The binder covers a surface of an RNase H type-1 domain-containing protein where strands, an exposed loop and helices meet, mixing hydrophobic side chains with polar and charged ones. It is a nanobody, numbered sequentially along its chain rather than by an antibody scheme. All structures and binding outcomes here come from prediction, not from experiment.

Target sequence: MIRVNTDAAYNPKNKKAGLGIVITGPGFHEQIAIPLETSPNNHTAEFQALIYALNWLVDHDLTSQMVFVACDSKALTQVIHNEGSKNEAYQKYLESILALRENFQLITFDWVPESQNKGADNLAKQALRKAQKDT

Starting binder: QLQLVESGGGLVQPGGSLRLSCEASGFTSFINSTGWYRQAPGKQRELVAFIDIFGVSDYADSVKGRFTISRDNAKNTVYLQMNSLRPEDTAIYYCAADTIRRGETEQYWGKGTPVTVSS

Here is the predicted structure of the unmutated complex.
Amino acid sequence: MIRVNTDAAYNPKNKKAGLGIVITGPGFHEQIAIPLETSPNNHTAEFQALIYALNWLVDHDLTSQMVFVACDSKALTQVIHNEGSKNEAYQKYLESILALRENFQLITFDWVPESQNKGADNLAKQALRKAQKDT
Amino acid sequence: QLQLVESGGGLVQPGGSLRLSCEASGFTSFINSTGWYRQAPGKQRELVAFIDIFGVSDYADSVKGRFTISRDNAKNTVYLQMNSLRPEDTAIYYCAADTIRRGETEQYWGKGTPVTVSS
Repeated sequence: MIRVNTDAAYNPKNKKAGLGIVITGPGFHEQIAIPLETSPNNHTAEFQALIYALNWLVDHDLTSQMVFVACDSKALTQVIHNEGSKNEAYQKYLESILALRENFQLITFDWVPESQNKGADNLAKQALRKAQKDT
Repeated sequence: QLQLVESGGGLVQPGGSLRLSCEASGFTSFINSTGWYRQAPGKQRELVAFIDIFGVSDYADSVKGRFTISRDNAKNTVYLQMNSLRPEDTAIYYCAADTIRRGETEQYWGKGTPVTVSS
């Protein structure tokens, strides 16, 4: 069984974001913090964190185990469960997630309270701070 | 290695239009977004507009409604349509691409194209 936690941090003043991802499986624990120089909004950053995590699992041949994905956005999990969204900005990201989901033998997407997503939240904030440093 | 080539800059009168192009080539890493920055003499470089891989875009407040960013995936080119140009838009415009590979991020820059708006 593989557990995935995702979160994003976004600063609308400078348009920067940070992605936080924790992946835990048999004998491994991955912590990933990805600074983004640009993101259109925090919703697309949340989608990007999830898409990155799914691609990471595909690239590491970790699609034949049960995968449990947790994030603290009810909006994101509802869009995935409904397989549809009225929000045009979500639609293209959702299509990418649904295509990636087809690689997995058994995968679930569940909402968790922010208190149960602290690891991913901290990584996202760390990544945002890195993106906000002077170049 | 990713290369970015800007074109379309020049001299234009206030109220005029220019279309900048940024062609990407020579790279196998994942481009997360492509954008335009500008730097006027004596000022810091500032973000103007950007577009992500799914076509979602955003703009600096100073250019909203006047500038439009777009992408042609078949040509690996990002465009900046600049309308209603003002003297304060005078700057060197740089294309930048943000990439992500194996958890690492990097920003690649073109050499810049000068835009002058004056009577």

Each variant is made from, and compared with, the parent sequence, meaning the best design so far. Residues belong to the binder unless labelled as the target's.

## Trp50

The phenylalanine 50 to tryptophan variant, modelled with the target, is seemingly a much weaker binder. In CDR2, Phe50 rests against target Lys15, Thr38, Ser39 and Pro40. The variant cannot be placed reliably, perhaps because the double ring is too large for this site.

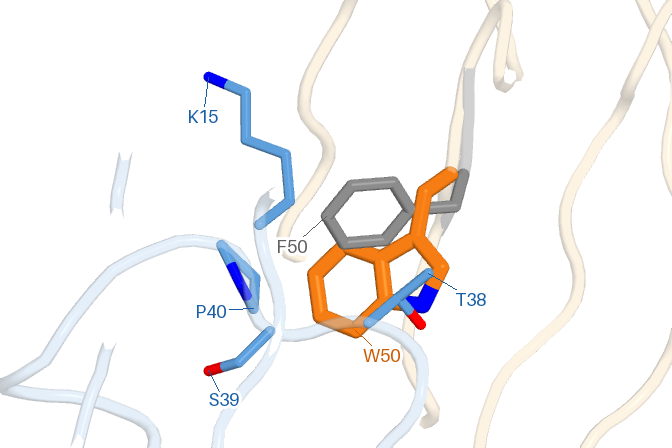
Phenylalanine 50 to tryptophan on the parent pose, with the old side chain gray, the new one orange and target Lys15, Thr38, Ser39 and Pro40 blue. Here and below, any dashes link polar atoms that lie close in one sampled model; the discussion ignores those that don't recur across predictions.

## Ser59 and Asp105

The mutant combining tyrosine 59 to serine with threonine 105 to aspartate looks like a large step backward in predicted binding. Position 59 loses its faint contact with target Lys15. In CDR3, position 105 trades packing against target Pro35 for a salt bridge to target Lys86, but in a different pose, so the bridge does not simply add to the old interface.

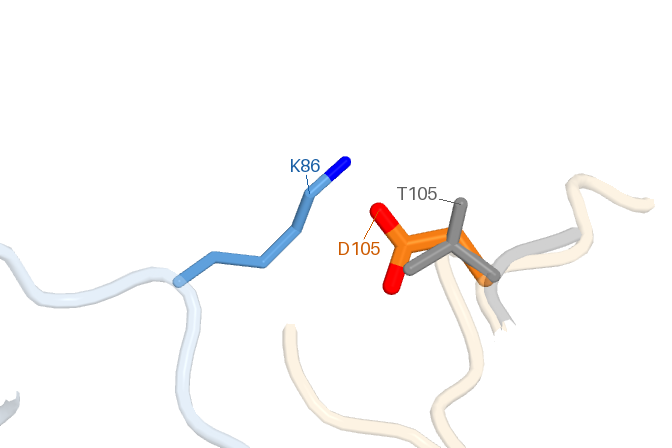
Threonine 105 to aspartate near target Lys86, with the parent overlaid on the new pose.

## Tyr50 and Leu54

On this prediction, phenylalanine 50 to tyrosine with phenylalanine 54 to leucine would make binding much weaker. Phe54, in CDR2, lies against target Ile51, Lys92, Tyr93 and Ser96 on the helices. No dependable complex emerges, and either losing that ring or adding a hydroxyl at 50 could be responsible.

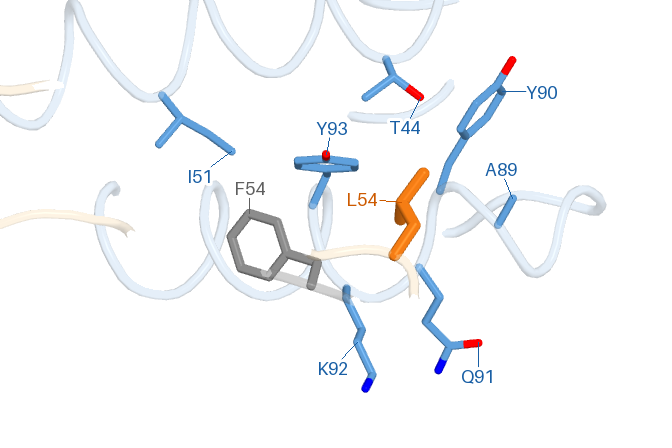
Phenylalanine 54 to leucine near target Ile51, Lys92 and Tyr93.

## His56 and Lys58

Modelled in complex, the variant with valine 56 to histidine and aspartate 58 to lysine is seemingly a weaker binder. The pose changes, and position 56 leaves target Pro40 to pack and hydrogen-bond with target Tyr90. The salt bridge from Asp58 to target Lys15 disappears, and a lysine would plausibly repel that former partner.

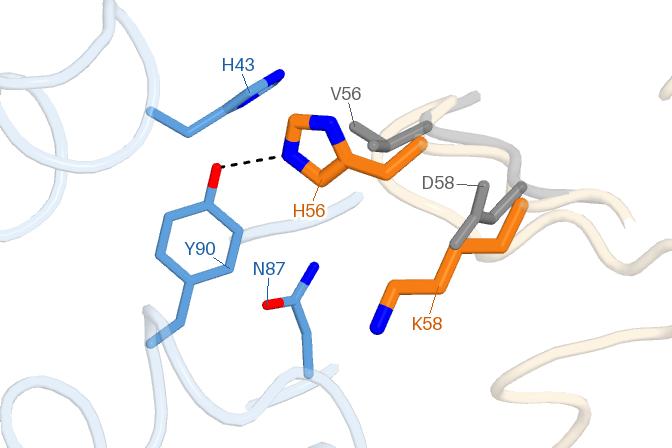
Valine 56 to histidine and aspartate 58 to lysine with target His43, Asn87 and Tyr90, the parent overlaid on the new pose.

## Glu98 and Ser105

Aspartate 98 to glutamate with threonine 105 to serine looks like a wash in the prediction. Asp98 touches target Glu37 and hydrogen-bonds to target Thr38, whereas Glu98 lies along target Leu36 and Glu37, bonding to the latter's backbone. Ser105 replaces packing against target Pro35 with a hydrogen bond to its backbone. These conservative CDR3 substitutions appear to exchange comparable contacts, and neither is kept.

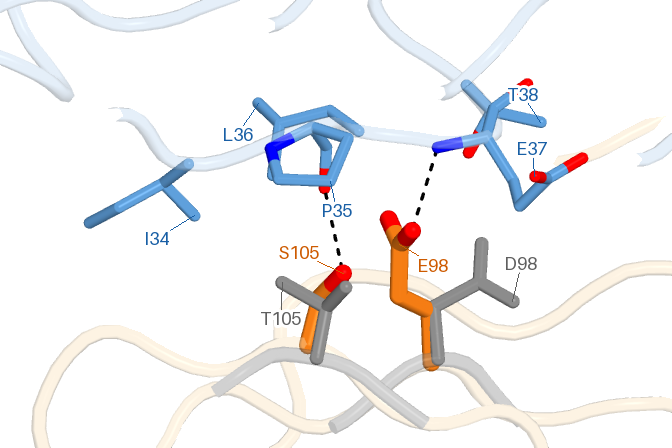
Aspartate 98 to glutamate and threonine 105 to serine beside target Ile34 through Thr38.

## Asp54

Phenylalanine 54 to aspartate would, as computed, make binding much weaker. The variant finds no convincing placement. A short, charged side chain probably cannot replace a ring against target Ile51 and Tyr93, where it would have to shed water for little return.

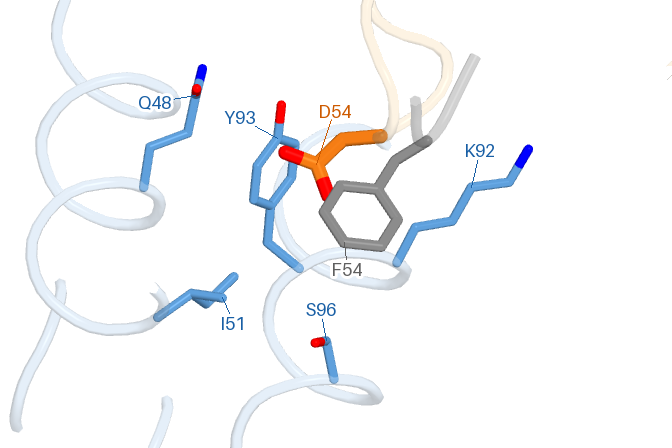
Phenylalanine 54 to aspartate on the parent pose, near target Ile51, Lys92 and Tyr93.

## Arg32 and Arg57

The modelled variant with asparagine 32 to arginine and serine 57 to arginine is seemingly a far weaker binder. Asn32, in CDR1, hydrogen-bonds to target Gln48, while Ser57 only grazes target Pro40. Two long, positive side chains may crowd the interface, but the variant has no reliable structure to confirm this.

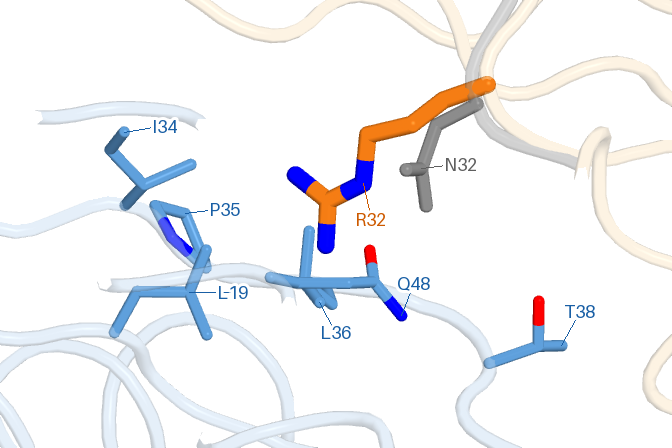
Asparagine 32 to arginine on the parent pose, near target Leu36, Thr38 and Gln48.

## Leu50

The phenylalanine 50 to leucine mutant looks like an improvement in predicted binding. Leucine keeps the contacts with target Lys15, Thr38, Ser39 and Pro40, and Asp52 now also meets that proline. A smaller hydrophobic side chain may let CDR2 settle more comfortably against the target loop. This becomes the parent sequence.

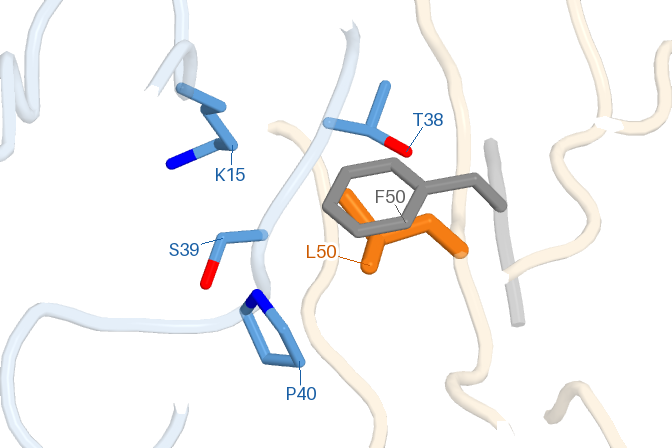
Phenylalanine 50 to leucine near target Lys15, Thr38, Ser39 and Pro40.

## Tyr54

On this prediction, phenylalanine 54 to tyrosine would make binding stronger. The ring stays against target Lys92 and Tyr93, and a hydrogen bond to target Ser96 appears, suggesting that the site welcomes an aromatic with a polar tip. Elsewhere, Gln107 gains contact with target Glu37, while packing fades between Val56 and target Tyr93 and between Thr105 and target Pro35. Tyr54 joins Leu50 in the parent sequence.

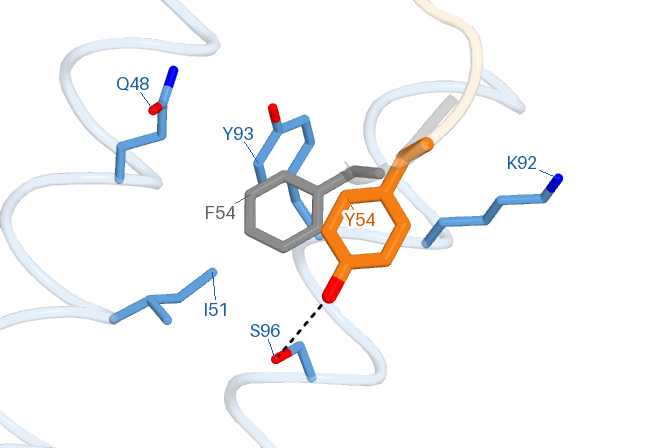
Phenylalanine 54 to tyrosine near target Lys92, Tyr93 and Ser96.

## His105

The threonine 105 to histidine variant, modelled with the target, is seemingly a much weaker binder. Thr105 only brushes target Ile34 and Pro35, whereas histidine presses against that proline and hydrogen-bonds to target Asp134. Val56 regains target Tyr93, and Asp58 loses its packing against target Lys15. These contacts do not explain so large a drop.

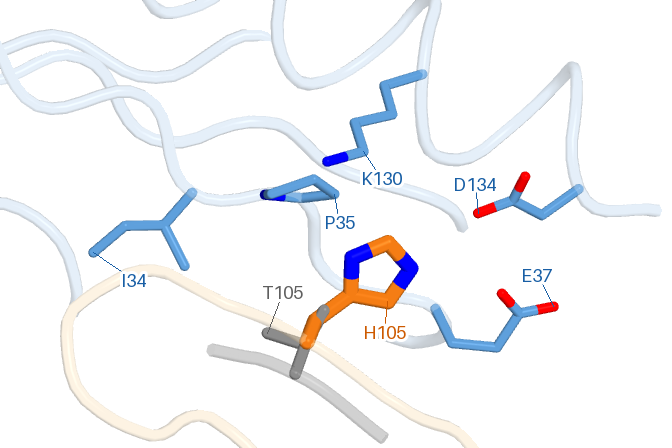
Threonine 105 to histidine near target Ile34, Pro35 and Asp134.

## Ser32

The asparagine 32 to serine mutant looks like a step backward in the model. The hydrogen bond to target Gln48 gives way to a marginal contact, probably because serine is too short to reach.

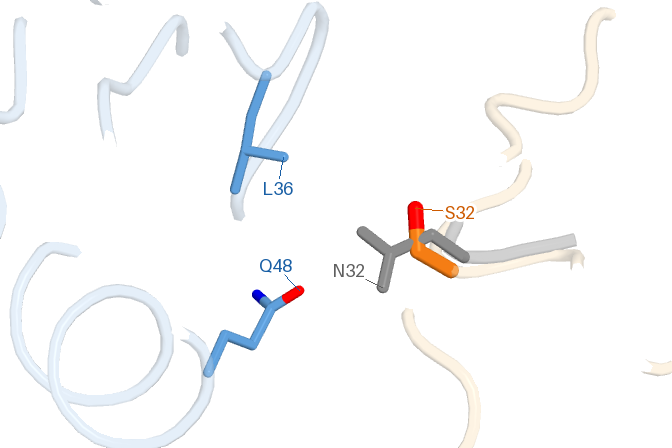
Asparagine 32 to serine near target Leu36 and Gln48.

## Gln98

As predicted here, aspartate 98 to glutamine would leave binding about the same. Hydrogen bonds to target Thr38 are replaced by bonds to the backbone of target Pro35 and Glu37. Thr105 regains target Pro35, while Ile100 loses target Leu36. The negative charge seems dispensable, though the parent sequence keeps Asp98.

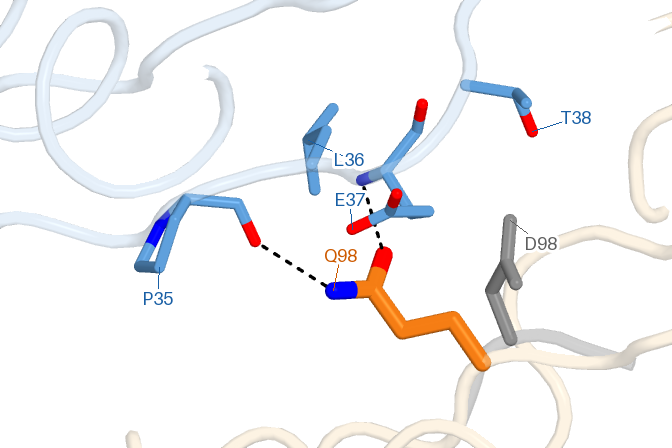
Aspartate 98 to glutamine beside target Pro35 through Thr38.

## Phe50 and Gly56

Modelled in complex, the variant with leucine 50 to phenylalanine and valine 56 to glycine is seemingly a stronger binder. Position 50 keeps the same partners. Val56 sits against target Pro40, Thr44 and Ala89, whereas glycine hardly reaches the surface. Tyr54 gains packing against target Gln48 and Ile51, although Asp52 and Asp58 lose target Pro40 and Asp98 loses a hydrogen bond to target Thr38. Glycine may let CDR2 seat Tyr54 better, but its effect is not isolated. Both substitutions carry forward.

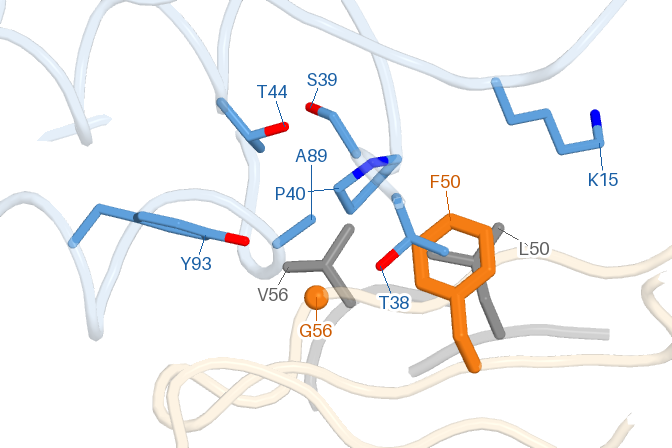
Leucine 50 to phenylalanine and valine 56 to glycine near target Lys15, Pro40, Thr44 and Tyr93.

## Leu52 and Ala98

Aspartate 52 to leucine with aspartate 98 to alanine looks like a large predicted setback. Asp52 packs and hydrogen-bonds with target Tyr93, and Asp98 touches target Glu37. Neither new side chain can hydrogen-bond, which may be why no credible complex forms.

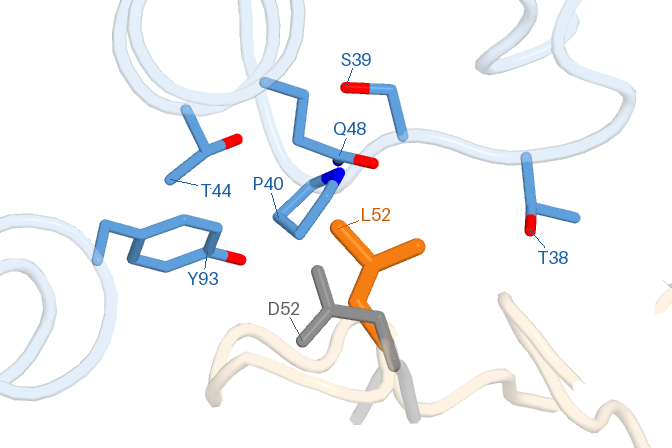
Aspartate 52 to leucine on the parent pose, near target Pro40, Gln48 and Tyr93.

## Leu56 and Glu107

On this prediction, glycine 56 to leucine with glutamine 107 to glutamate would make binding much weaker. The binder's placement becomes uncertain. Leucine may crowd target Pro40 and Tyr93, which glycine only skims, and Glu107 may repel target Glu37, which the neutral glutamine touches.

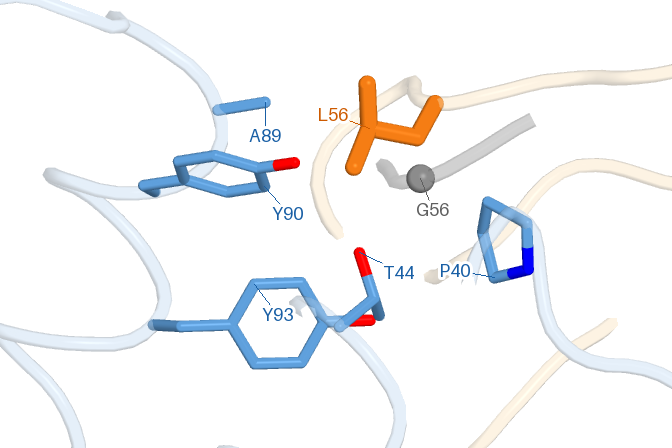
Glycine 56 to leucine near target Pro40, Thr44 and Tyr93.

## Met52

The modelled aspartate 52 to methionine variant is seemingly a far weaker binder. It yields no trustworthy pose. With nothing else changed, this suggests that position 52 needs a short, polar partner for target Tyr93.

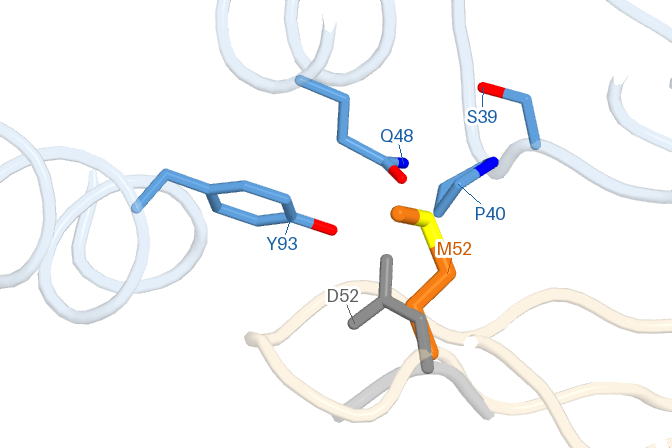
Aspartate 52 to methionine on the parent pose, near target Pro40, Gln48 and Tyr93.

## Leu33 and Phe58

Serine 33 to leucine with aspartate 58 to phenylalanine looks like a large step backward in computed binding. Ser33 hydrogen-bonds to target Thr38, and Asp58 pairs with target Lys15. The bulky, nonpolar replacements can do neither, and either loss could explain the lack of a well-defined complex.

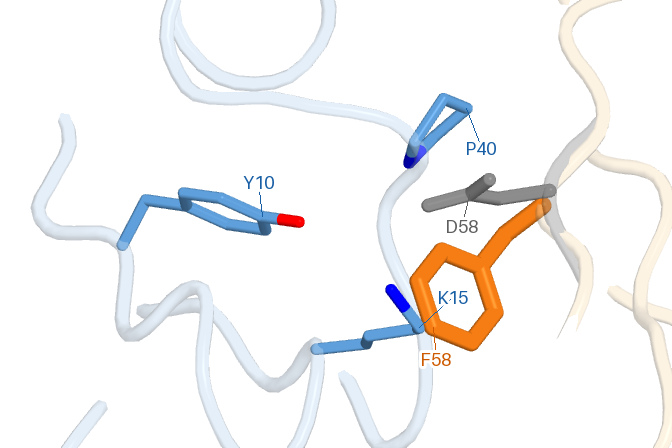
Aspartate 58 to phenylalanine on the parent pose, near target Tyr10, Lys15 and Pro40.

## What the target favors

The best design differs from the start by phenylalanine 54 to tyrosine and valine 56 to glycine. It is predicted to bind far better, with a confidently modelled interface.

Final binder: QLQLVESGGGLVQPGGSLRLSCEASGFTSFINSTGWYRQAPGKQRELVAFIDIYGGSDYADSVKGRFTISRDNAKNTVYLQMNSLRPEDTAIYYCAADTIRRGETEQYWGKGTPVTVSS

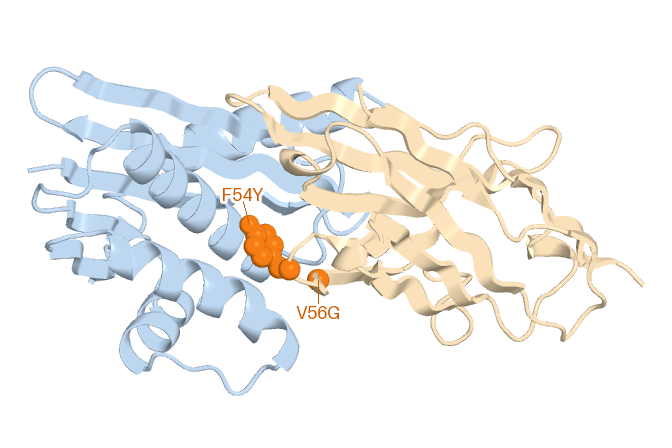
The final complex, with the target pale blue, the binder pale orange and the changed positions 54 and 56 as orange spheres.

The predictions favor an interface centred on CDR2. Position 54 does best as an aromatic, preferably tyrosine, against the target helices. Position 50 suits leucine or phenylalanine against the target loop, and glycine at 56 works well alongside Phe50 and Tyr54.

Around these, the favored designs keep short polar side chains: Asp52 for target Tyr93, Asn32 for target Gln48 and, on evidence from paired substitutions only, Ser33 for target Thr38 and Asp58 for target Lys15. Position 98 tolerates aspartate, glutamate or glutamine. Leu47, Ile100 and Gly103 also contact the target but remain untested.

The predictions argue against tryptophan at 50, aspartate at 54, hydrophobic residues at 52, shortening Asn32, and histidine at 105, despite the new contacts it makes.